Engineer: The target is a helix-turn-helix DNA binding domain protein.

Target sequence: MTDEERRMLDLAGERWNYPGNLEQMIRDEFGISLTRFWQIVNRLLDTREALEYSPQVVNRLRRLRTRRTS

Starting minibinder: SLTSLEKYEQRIEKYFSGKERELKKKAVEFLVNEYGYFGAMFIISRYVSDDEEDPEKIRKQINDAYEEAMRLLKEKLKSNQ

Analyst: All structures and binding changes here are computed predictions, unconfirmed by measurement.

Engineer: What does the binder mutation E68Y do in the first round?

Analyst: It gives a predicted gain and becomes the template, the design that further mutations build on. In helix 4, E68 only grazes target R65. Tyrosine rests against R65 and R67 and hydrogen bonds to the target backbone from L64 through R67. Binder F38 also gains contact with target A12 and F37, and binder I43 with target L64.

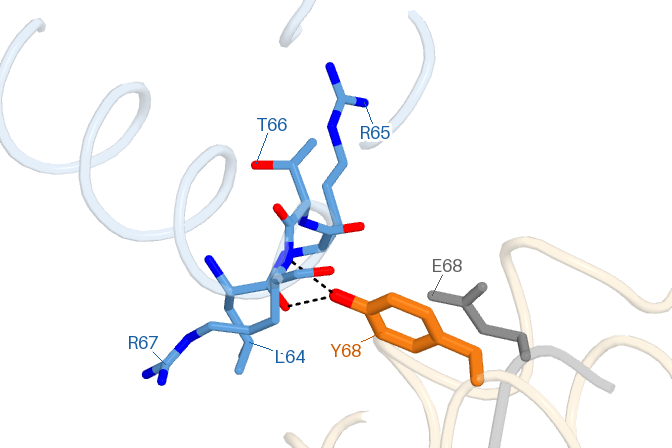
E68Y beside target L64, R65, T66 and R67, with the old side chain gray, the new one orange and target residues blue. Dashes in these pictures mark polar contacts in a single prediction; the text follows the consensus of the predictions, so the two can differ.

Engineer: What about S4Y, F42L and Y68V together?

Analyst: Predicted affinity is far lower, with no reliable bound structure. In the template, S4 hydrogen bonds to target E23, F42 nestles among target W38, L45, L61 and L64, and Y68 holds the target backbone. Any of these changes could be responsible.

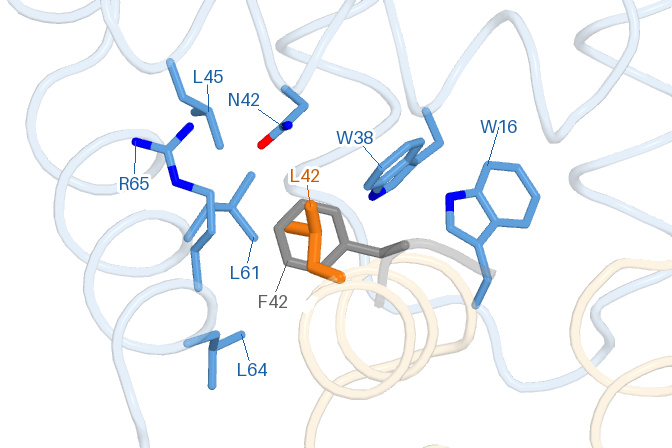
F42L among target residues including W38, L45, L61 and L64.

Engineer: And F42M alone?

Analyst: That is a large predicted loss, again without a dependable pose. Methionine is hydrophobic but flexible, so this helix 3 position probably needs the broad, rigid surface of an aromatic ring to fill the target's pocket.

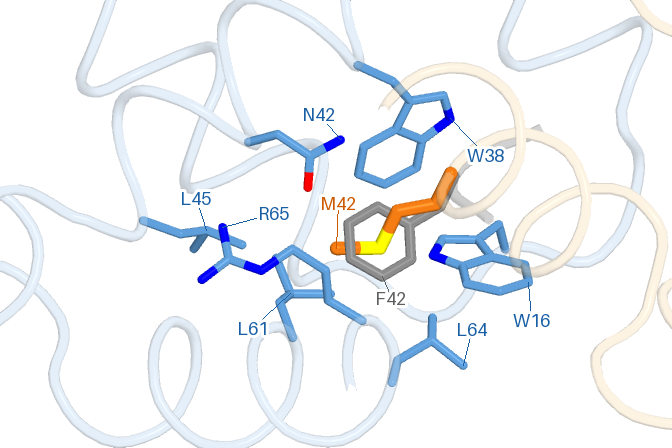
F42M with target W16, W38, L45, L61, L64 and their neighbors.

Engineer: How does Y37N fare?

Analyst: Predicted affinity increases, and N37 joins the template. Y37, in helix 3, touches target E23 and L34 in the starting design but has no consistent partner once Y68 is present. Asparagine merely brushes L34, while binder Y35 gains contact with target W16, and binder F38 with target I26. The smaller residue may let its neighbors settle closer.

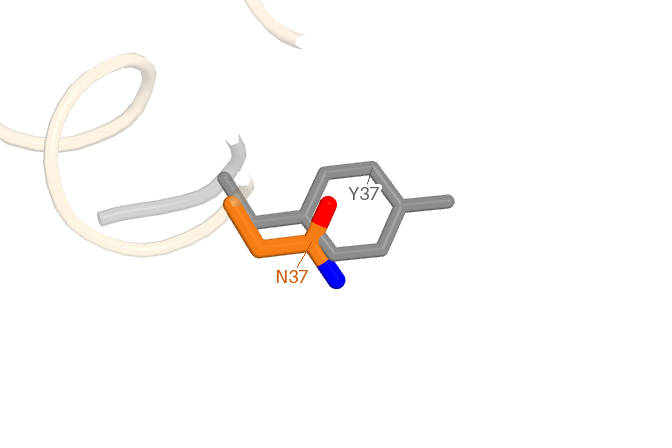
Y37N, with no target residue near enough to draw.

Engineer: What happens with R46E?

Analyst: It is predicted to destabilize the complex greatly. From helix 3, R46 lies against target R65 and hydrogen bonds to its backbone. Glutamate bonds to target N42 instead, and binder Y68 loses its hold on target R65 and its hydrogen bond to R67. Arginine can donate a hydrogen bond to a backbone carbonyl whereas glutamate cannot, which may contribute.

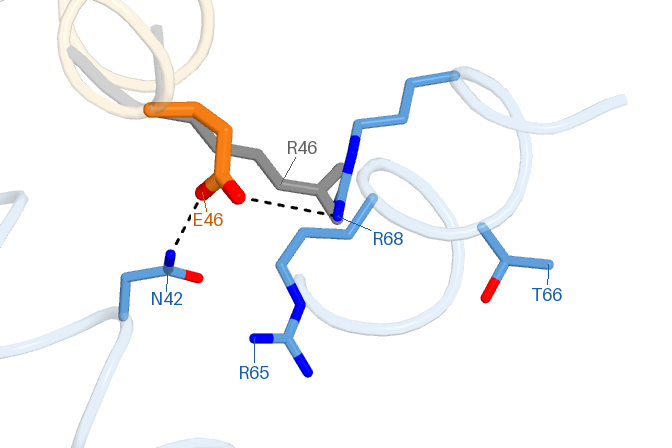
R46E near target N42, R65, T66 and R68.

Engineer: And S4Y by itself?

Analyst: Predicted affinity decreases sharply, and no convincing complex emerges. S4, in helix 1, bonds to target E23 through both backbone and side chain. A bulky tyrosine probably cannot reproduce that close fit. This mutation could alone account for the second round's loss, so that round says little about F42L or Y68V.

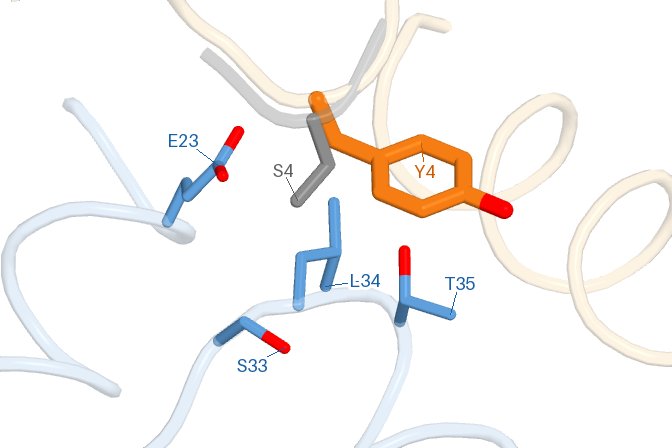
S4Y laid onto the earlier pose, beside target E23, S33, L34 and T35.

Engineer: What does Y68N do?

Analyst: It brings a predicted loss. Asparagine keeps neither tyrosine's bonds to the target backbone nor its packing against target R65 and R67, and binder Y35 and I43 lose touch with target L64. Although polar, it is presumably too short to reach.

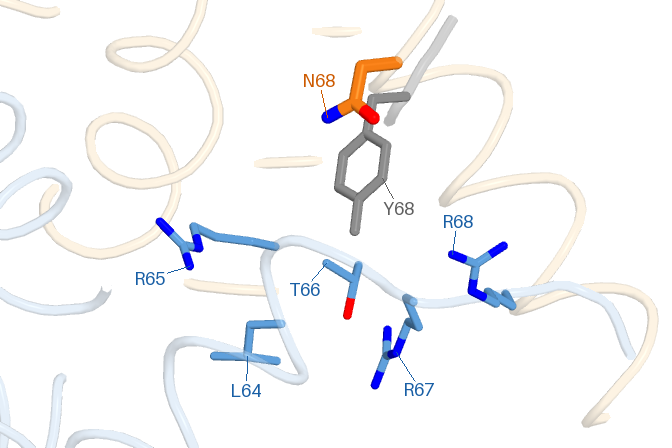
Y68N alongside target L64 through R68.

Engineer: How about Y35W?

Analyst: Predicted affinity is much lower, and the binder cannot be placed reliably. Y35, in helix 2, sits against target W16 and L64. Tryptophan is also aromatic, but its larger ring system may not fit there.

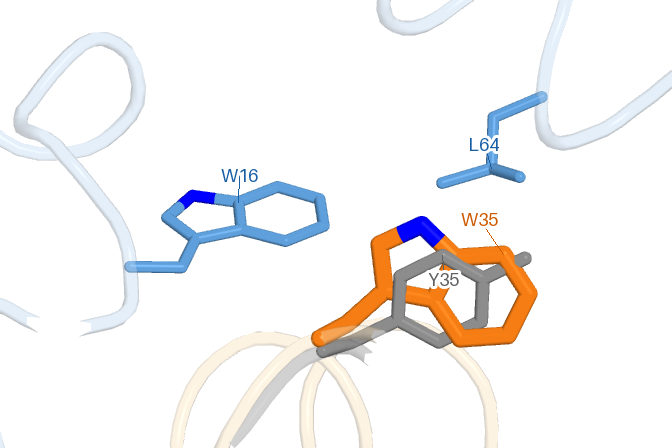
Y35W laid onto the earlier pose, with target W16 and L64.

Engineer: What comes of combining F42Q, Y68E and N80S?

Analyst: A large predicted loss, with no trustworthy pose. Binder N80 has no lasting target contact to lose. The likelier causes are a polar glutamine facing the hydrophobic pocket and the removal of Y68, though this round cannot separate them.

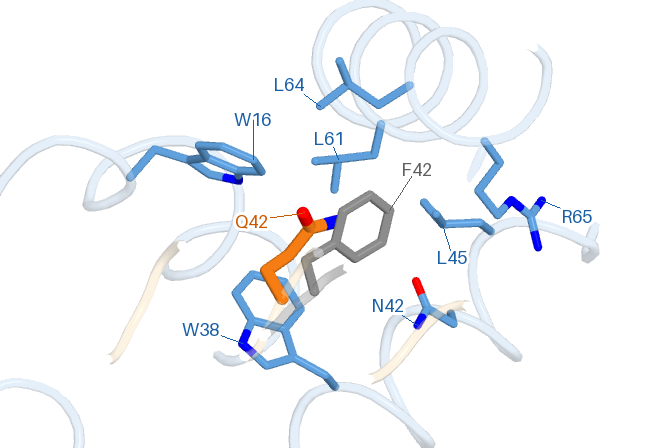
F42Q amid target residues including W16, W38, L45, L61 and L64.

Engineer: And G36L?

Analyst: Predicted affinity decreases steeply, leaving the binding arrangement uncertain. Binder G36 makes no persistent target contact, so contacts do not explain this. The loop between helices 2 and 3 may need glycine's small size or backbone freedom.

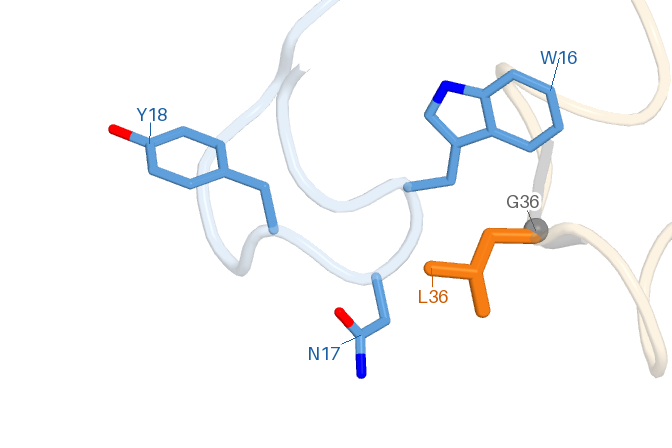
G36L laid onto the earlier pose, near target W16, N17 and Y18.

Engineer: What about Y35E?

Analyst: It is predicted to destabilize the complex severely, and no clear pose remains. A charge replaces the ring that meets the nonpolar side chains of target W16 and L64. Together with Y35W, this suggests that both size and chemistry matter here.

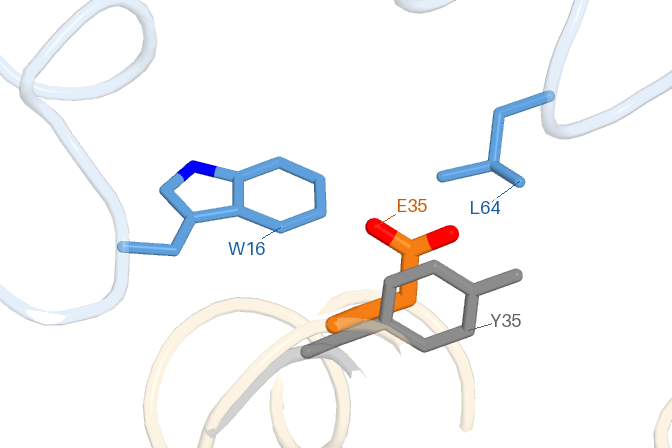
Y35E laid onto the earlier pose, beside target W16 and L64.

Engineer: How does L72F compare with the template?

Analyst: Predicted affinity is lower. In helix 4, L72 leans on target R67, and phenylalanine reaches L64 as well. However, binder I43 loses target L64, and binder F42 and Y68 stop packing against target R65. The added bulk seems to displace useful neighbors.

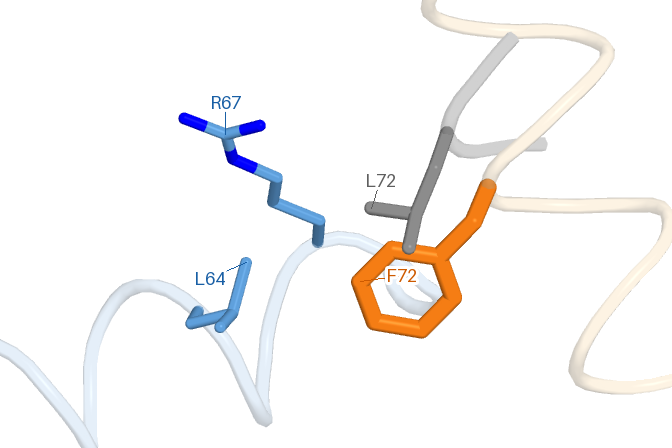
L72F next to target L64 and R67.

Engineer: What do F42Y, E75D and S79K do together?

Analyst: They are predicted to stabilize the complex, and all three enter the template. Y42 keeps the ring's pocket contacts, apart from target N42, and adds a hydrogen bond to the backbone of target L61. In helix 4, D75 retains E75's salt bridge and packing with target R67, while K79 replaces an unengaged serine and puts a positive charge near that arginine. The new hydrogen bond is a plausible cause, but no mutation is isolated.

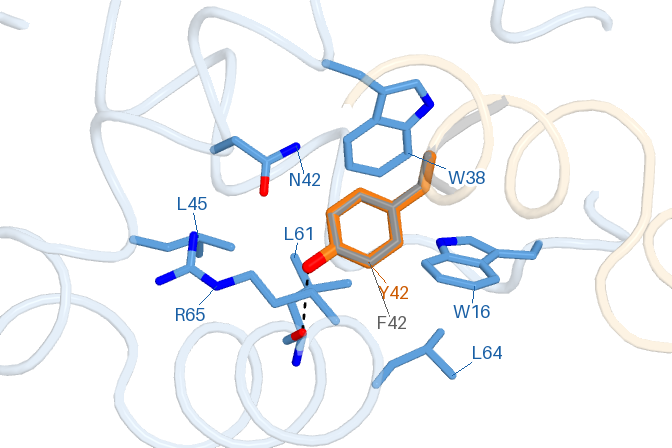
F42Y with target L61 and surrounding residues, including W16, W38, L45 and L64.

Engineer: And R46L, Y68E and L72F?

Analyst: The combination gives a predicted loss. L46 touches target N42 and R65 but lacks arginine's backbone bond. E68 contacts target T66 without tyrosine's hydrogen bonds, and F72 trades target R67 for L64. Binder Y42 also loses target R65, and binder I43 loses target L64. Packing apparently fails to replace the hydrogen bonds, though each mutation's share is unknown.

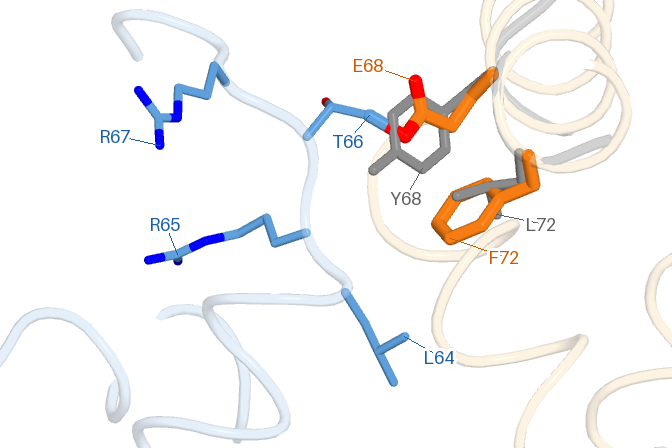
Y68E and L72F beside target L64, R65, T66 and R67.

Engineer: What is the result of L73Y?

Analyst: Predicted affinity is far lower, with no credible bound arrangement. L73, in helix 4, has no regular target partner, so the contacts offer no explanation. Tyrosine might disturb the binder's own packing.

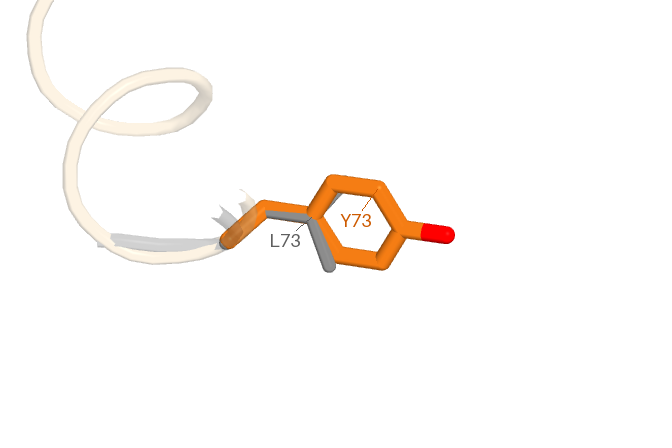
L73Y laid onto the earlier pose, with no target residue close enough to show.

Engineer: And E29D?

Analyst: It causes a large predicted loss. Neither residue at this helix 2 position engages the target, yet the pose shifts. Binder Y42 loses its packing against target R65, binder Y68 its bond to that residue's backbone, and binder V48 its backbone bond to target Q39. Aspartate favors helices less than glutamate does, so the effect may travel through the fold.

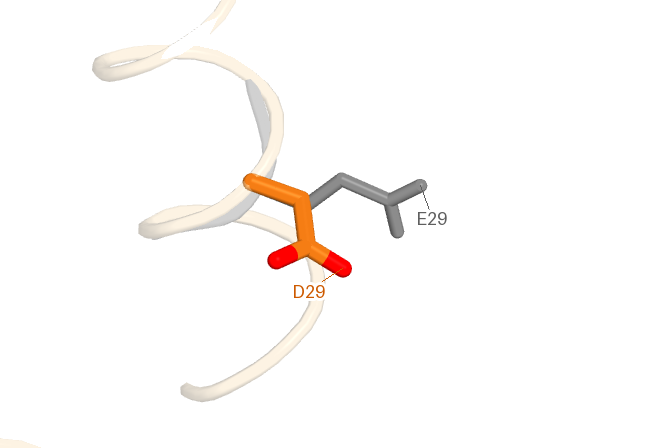
E29D with the old binder laid onto the new pose and no target residue within drawing range.

Engineer: Which design comes out best overall?

Analyst: The template carrying Y37N, F42Y, E68Y, E75D and S79K. Its predicted affinity is far higher than the starting design's, and its interface is modelled with confidence.

Final sequence: SLTSLEKYEQRIEKYFSGKERELKKKAVEFLVNEYGNFGAMYIISRYVSDDEEDPEKIRKQINDAYEYAMRLLKDKLKKNQ

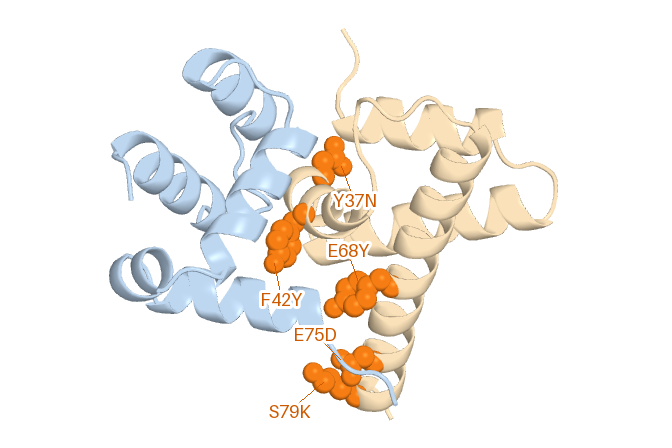
The whole final complex, with the target pale blue, the binder pale orange and side chains that differ from the start as orange spheres.

Engineer: What does this target want from a binder?

Analyst: The predictions favor an aromatic center. Binder F38 covers the hydrophobic patch around target W16, L22, L34 and W38, and binder Y35 meets target W16 and L64. Binder position 42 suits a ring, with tyrosine also able to bond to the backbone of target L61.

Around that center, they favor polar side chains of suitable reach: a small serine at binder position 4 for target E23, and long hydrogen bond donors, R46 and Y68, for the target backbone around R65. The best design also pairs binder D50 with target S33 and T35, and an acid at 75 with target R67. Like F38, these are supported by modelled contacts alone.

They disfavor removing the ring at 42, shortening 68, reversing the charge at 46, placing tryptophan or glutamate at 35, and adding bulk at 4 or 72. They also favor keeping binder E29, G36 and L73, which appear to matter even without steady contact with the target.